# Mutating a minibinder against 5-formyltetrahydrofolate cyclo-ligase

The target was a bacterial 5-formyltetrahydrofolate cyclo-ligase.

Target sequence: MSSKQTLREEAIRFRNSIDPFSEDVDLVVSEFFECLCPQAGQVVALYWPKGKEFDTGPLIEALLRNRVSCALPVMQKDSKELRFVRWDESIPLIAGPFGIMQPEINRDSVWVEPDIVVVPMLAFDRQGHRLGYGGGYYDATLAALRARKPVQAVAIGYSTQAVLFNLPSEPHDQKMDWVITPNRVQRHT

Starting binder: MKRSAKEQLALPLFRHAVERYLYRKGVDPEEREAIALELFEELSEREVEEMIRNPRAVREYFRRR

A model of the two together, with the target as the first chain:
Amino acid sequence: MSSKQTLREEAIRFRNSIDPFSEDVDLVVSEFFECLCPQAGQVVALYWPKGKEFDTGPLIEALLRNRVSCALPVMQKDSKELRFVRWDESIPLIAGPFGIMQPEINRDSVWVEPDIVVVPMLAFDRQGHRLGYGGGYYDATLAALRARKPVQAVAIGYSTQAVLFNLPSEPHDQKMDWVITPNRVQRHT
Amino acid sequence: MKRSAKEQLALPLFRHAVERYLYRKGVDPEEREAIALELFEELSEREVEEMIRNPRAVREYFRRR
């Protein structure tokens, strides 16, 4: 087992032990709006939380209420690049690969390229690197999107997921533009 | 088994509202989760929506117990 994989397993156990209400997690929503200033006409892509991932529900609801377009990721066969479908309460979610919920796809689905991508994380450092689950999906996705248009990557999570050391990084790892937690906001570009 | 899209967003919002209340009452995380999920299935859509929008509705529900 690699040292990076060992670090992921430890970070998962730690994240799973966090009481989601031990911090004022609603501050993430207000901080997101203050910092990213999402506008009607922009698209914000967000993950649908699995297990103990930081709950994006309140942020999704706030975006929809403010008429900002939301999109959810859809896994592609034979590619780590996620694609995104515009989503609101009228579009059913179905179980996708690895038990991750994704929009039901049909001829009316609206495929979009997001302006802002909210990314799940296990840990983050002061440099804007995040520790992900190891599949490389968001790194591949951000690389592809950033090659085509300006895109802001935003990691959200609990303040206690911060690490004091530099996370190991590889050449294809994508840095976050923002890390938003209840206790602080980090900007990296 | 597929839920309506409205129910799918309603669930995390309802859990957020109810579990936050139960956290303040000292209920353990696993017990909070179980209670919120059970209530989501038991309550009407109207009751769920009211509890999502109004913390007082959450408090009144549990006070009557």

All structures and binding effects described here were computed rather than measured.

1. Leu13→Phe/Glu19→Gly gave a binder predicted to be looser than the template, meaning the best design so far, here the starting one. On the binder's first helix, Leu13 had rested against the target's Gly57, Pro58 and Glu61, and Glu19 against its Phe21. The mutant could not be placed reliably on the target. The ring may have fitted poorly, or glycine may have cost both a contact and helix stability, but the two effects could not be separated.

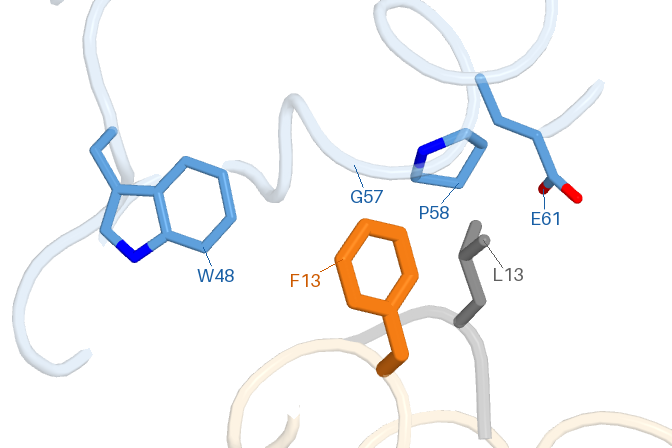
Leu13→Phe near target Gly57, Pro58 and Glu61, with the old side chain in gray, the new one in orange and target residues in blue. The close-ups each come from a single predicted structure, whose polar contacts are dashed; the text goes by what most predictions agree on, which may be fewer bonds.

2. After Leu9→Tyr, the predicted affinity was lower than the template's. Leu9, also on the first helix, had nestled among the target's Trp48, Ile60, Trp87 and Glu89. No trustworthy pose emerged with tyrosine. This patch is largely hydrophobic, so one possible cost was burying a hydroxyl group without a hydrogen-bond partner.

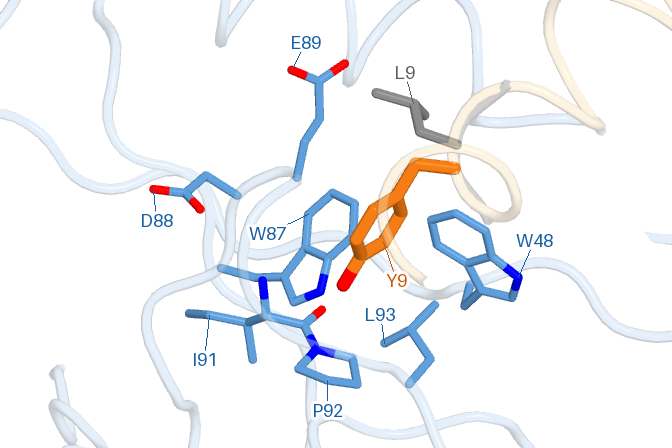
Leu9→Tyr, laid onto the earlier design's pose, near target Trp48, Trp87 and Glu89.

3. The model indicated that Arg59→Glu strengthened the interface. Position 59, on the binder's fourth helix, made no lasting contact with the target as either residue. Elsewhere, binder Ala5 lost its packing against target Ile91, and binder Lys6 lost its backbone hydrogen bond to target Glu89, so the contacts did not explain the gain. This design became the template.

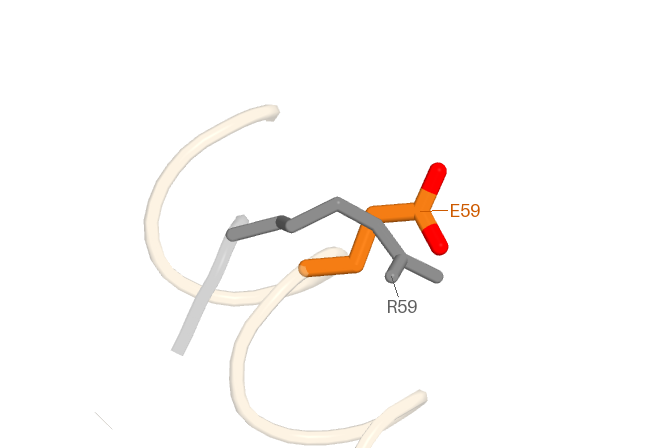
Arg59→Glu, with no target residue close enough to be drawn.

4. The binder bearing Gln8→Arg/Glu41→Asp underperformed the template in the predictions. Binder Gln8 had lain against the target's Pro92 and Leu93 and hydrogen-bonded to the Leu93 backbone, while Glu41, on the binder's second helix, had no steady partner on the target. The mutant's binding mode was uncertain. A longer, charged arginine may have been unable to keep that hydrogen bond, although aspartate, a poorer helix former than glutamate, could also have contributed.

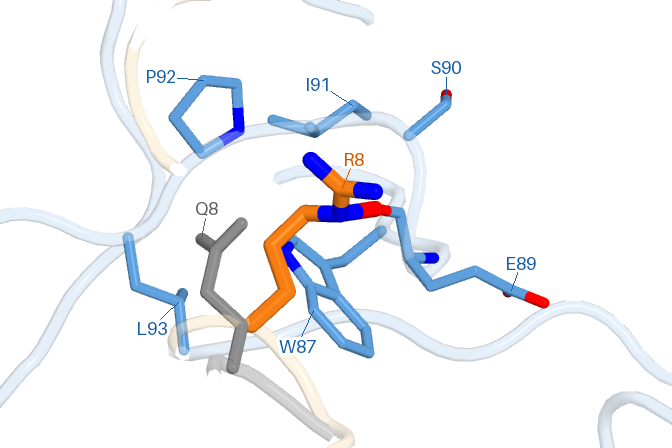
Gln8→Arg beside target Ile91, Pro92 and Leu93.

5. The Tyr23→Gly variant was predicted to bind far worse than the template. Tyr23, late in the binder's first helix, had covered a target loop at Asp19, Phe21 and Ser22, and without it the model found no convincing complex. Glycine has no side chain to pack with and makes a helix more flexible, and both may have mattered.

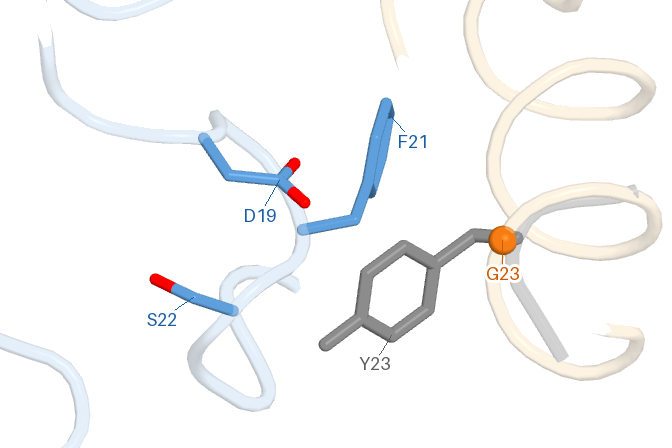
Tyr23→Gly beside target Asp19, Phe21 and Ser22.

6. In comparison to the template, the binder carrying Lys2→Arg showed essentially no change in predicted affinity. Lys2, in a loop at the binder's N-terminus, had made no persistent target contact. Arginine reached the target's Pro92 and formed a salt bridge with its Glu104. An exposed ion pair on a mobile end may barely repay the cost of ordering it and displacing water. The mutation was not kept.

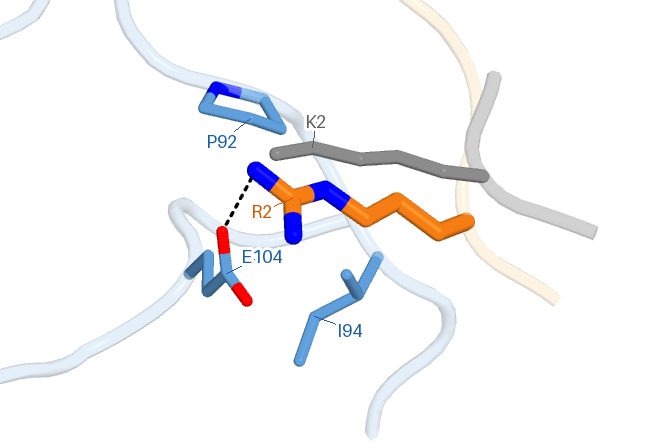
Lys2→Arg near target Pro92, Ile94 and Glu104.

7. His16→Arg gave a binder predicted to be far looser than the template. Binder His16 had sat against the target's Phe21 and Pro58 while hydrogen-bonding to its Asp26. Arginine might seem a natural partner for an aspartate, but it yielded no dependable pose. The site probably suited a compact ring that could pack and hydrogen-bond at once better than a long, flexible chain.

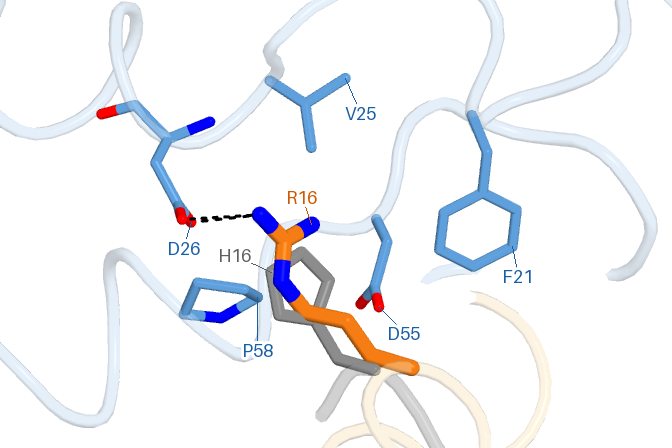
His16→Arg among target Phe21, Asp26 and Pro58.

8. After Leu9→Ile, the computed affinity was much lower. In the template, Leu9 touched the target's Trp48, Trp87 and Glu89, whereas the mutant could not be positioned with confidence. Isoleucine matches leucine in size and is similarly greasy, but it branches right beside the backbone. That suggested the patch was sensitive to shape as well as hydrophobicity.

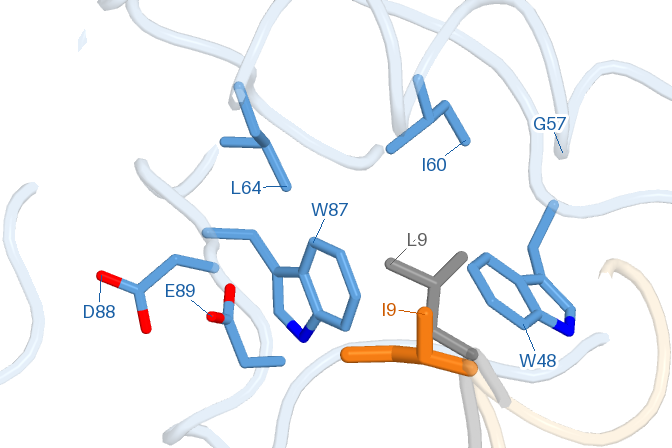
Leu9→Ile near target Trp48, Ile60, Leu64 and Trp87.

9. According to the model, His16→Tyr weakened the interface. Tyrosine kept histidine's contacts with the target's Phe21 and Pro58 and a hydrogen bond to Asp26, and added packing against target Val25 and Asp26. Binder Ala5 also regained target Ile91, and binder Lys6 its backbone bond to target Glu89. These additions did not account for the loss, though the larger ring may have been a less comfortable fit.

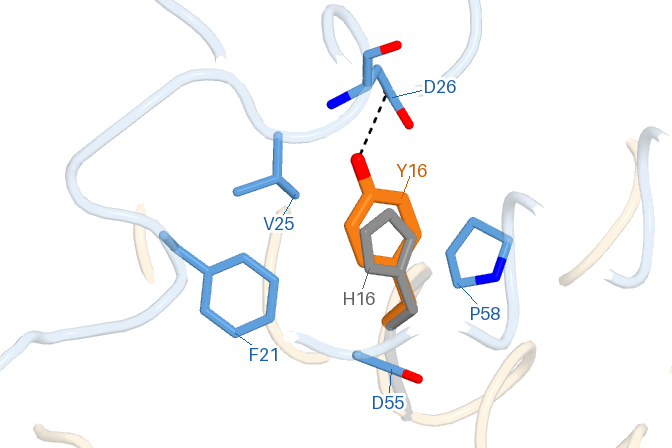
His16→Tyr among target Phe21, Val25, Asp26 and Pro58.

10. The binder bearing Leu13→Ile/Tyr23→Leu was predicted to fall far short of the template. Leu13 had met the target's Pro58 and Glu61, and Tyr23 its Asp19, Phe21 and Ser22. No reliable complex was obtained for the mutant. Altered branching at position 13, the loss of a broad ring at 23, or both could have been responsible.

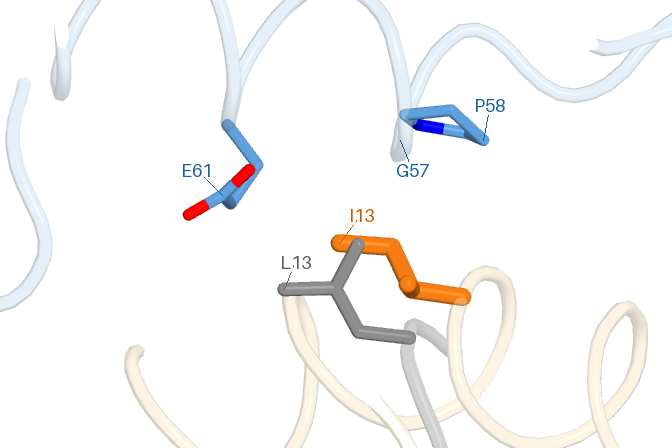
Leu13→Ile beside target Gly57, Pro58 and Glu61.

11. The Gln8→Glu variant was expected to bind much worse than the template, and its placement on the target was unresolved. Glutamate has nearly the shape of the glutamine that had leaned on target Pro92 and Leu93, but its charged side chain cannot donate a hydrogen bond. It may therefore have lost the link to the Leu93 backbone, while also bringing negative charge near the target's Glu89.

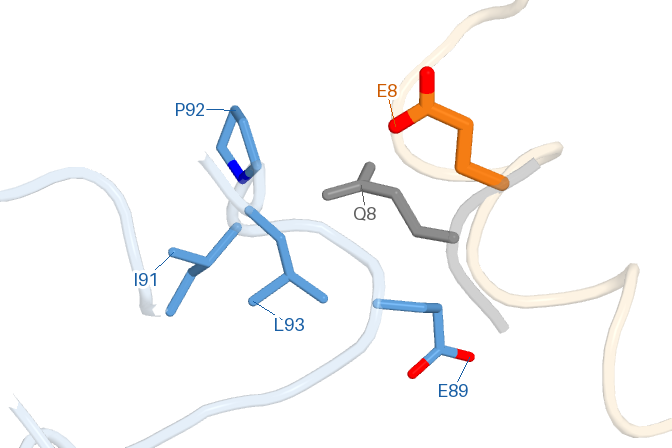
Gln8→Glu, laid onto the earlier design's pose, near target Glu89, Pro92 and Leu93.

12. Compared with the template, the binder carrying Arg32→Lys showed a large loss of predicted affinity. Arg32 had reached from the binder's second helix to form a salt bridge with target Asp19. Lysine preserved the charge but gave no well-defined pose. Arginine's extra reach and its flat guanidinium group, which can engage both oxygens of a carboxylate, may have been what counted.

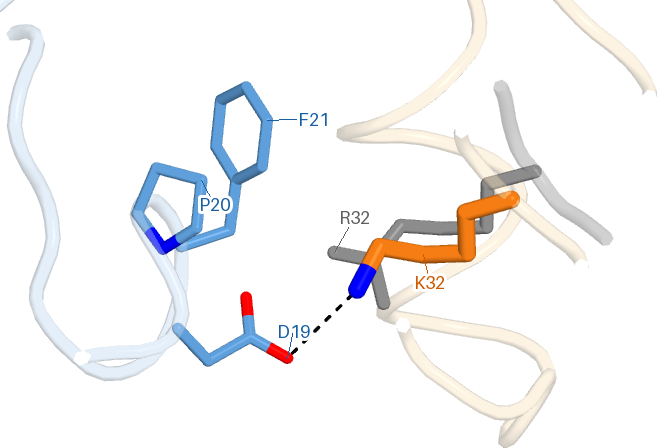
Arg32→Lys near target Asp19, Pro20 and Phe21.

13. With Tyr23→Gln, the binder was modelled as looser than the template. Glutamine still touched target Phe21 but gave up tyrosine's contacts with Asp19 and Ser22. Elsewhere, binder Ala5 picked up the target's Trp87 and Ile91, and binder Lys6 recovered its backbone bond to target Glu89. Those gains apparently could not make up for thinner coverage of the loop.

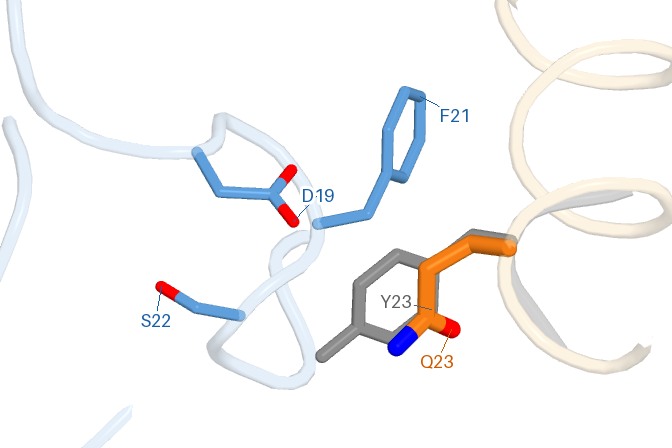
Tyr23→Gln beside target Asp19, Phe21 and Ser22.

14. After Leu9→Phe/Ser44→Thr, the predicted affinity was much higher. Phe9 retained leucine's contacts with the target's Trp48, Trp87 and Glu89 and extended to Ile60, Glu61 and Leu64 on a target helix. Binder Ala5 gained packing against target Ile91 and Pro92, and the backbone bond from binder Lys6 to target Glu89 returned. Position 44, in a binder loop, had no stable target contact before or after. Phenylalanine was thus the likelier cause, plausibly filling the hydrophobic patch without tyrosine's hydroxyl, though it was never tested alone. Both mutations entered the template.

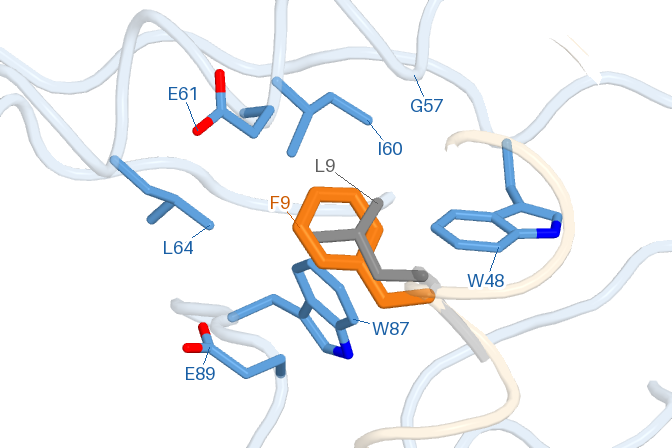
Leu9→Phe among target Trp48, Ile60, Glu61, Leu64, Trp87 and Glu89.

15. The model indicated that Arg32→Trp greatly weakened the interface relative to the new template. Tryptophan is bulky and neutral, so it could not replace arginine's salt bridge to target Asp19, and no credible bound arrangement was found. Taken with the lysine result, this suggested that the position needed both arginine's charge and its geometry.

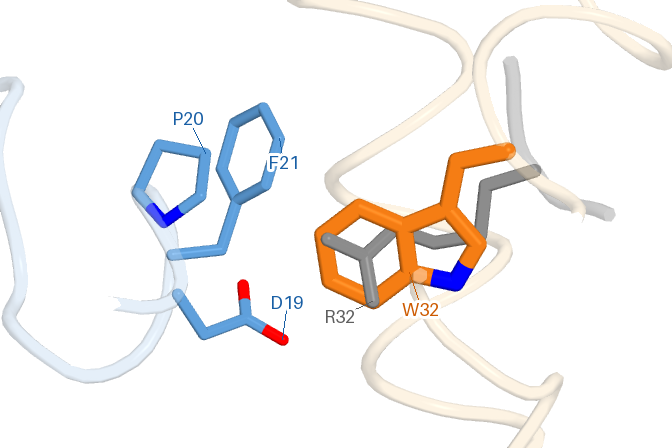
Arg32→Trp, laid onto the earlier design's pose, near target Asp19, Pro20 and Phe21.

16. The binder bearing Pro12→Arg was predicted to outperform the template by a wide margin. Proline had touched only the target's Trp48. Arginine instead lay along its Pro49, Asp55 and Gly57 and formed a salt bridge with Asp55. Binder Lys6 gained packing against target Glu89, and binder Phe9 against target Gly57. Meanwhile, binder Ala5 let go of target Ser90 and Ile91, and binder Gln8 lost its hydrogen bond to target Leu93. The new ion pair probably helped, and removing a proline may also have steadied the first helix. The mutation was kept.

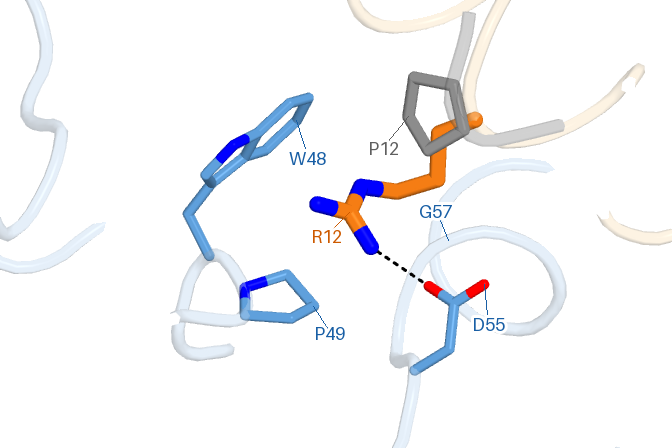
Pro12→Arg near target Trp48, Pro49, Asp55 and Gly57.

That last design was the best overall. It carried Leu9→Phe/Pro12→Arg/Ser44→Thr/Arg59→Glu, had a confidently modelled interface, and was predicted to bind far better than the starting binder.

Final binder: MKRSAKEQFALRLFRHAVERYLYRKGVDPEEREAIALELFEELTEREVEEMIRNPRAVEEYFRRR

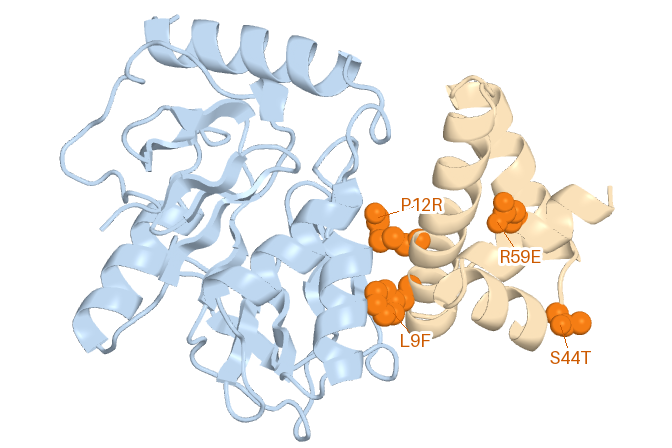
The whole final complex, with the target in pale blue, the binder in pale orange and the side chains that differ from the start as orange spheres.

Against this target, the predictions favored a binder whose first helix carried most of the interface. They preferred phenylalanine at binder position 9, against the target's Trp48, Ile60, Leu64 and Trp87, and arginine at 12, paired with target Asp55. Leu13 lay on the target helix at Gly57, Pro58 and Glu61, although it was only ever mutated alongside another residue. Farther along, the binder's His16, Glu19, Arg20 and Tyr23 gathered around target Phe21, with a compact hydrogen-bonding ring favored at 16 and a broad aromatic one at 23. Binder Arg20, which was never varied, formed a salt bridge with target Asp26, and binder Arg32 did the same with target Asp19. Away from the interface, glutamate was favored at 59 for reasons the contacts did not reveal.

The predictions argued against tyrosine or isoleucine at binder position 9, arginine or tyrosine at 16, giving up the ring at 23, and replacing Arg32, even with lysine. Glutamine was favored over glutamate at 8, at least while it still bonded to the target backbone. Extra contacts alone did not guarantee better predicted binding, and even conservative swaps could be very costly when they changed a side chain's branching, reach or hydrogen bonding.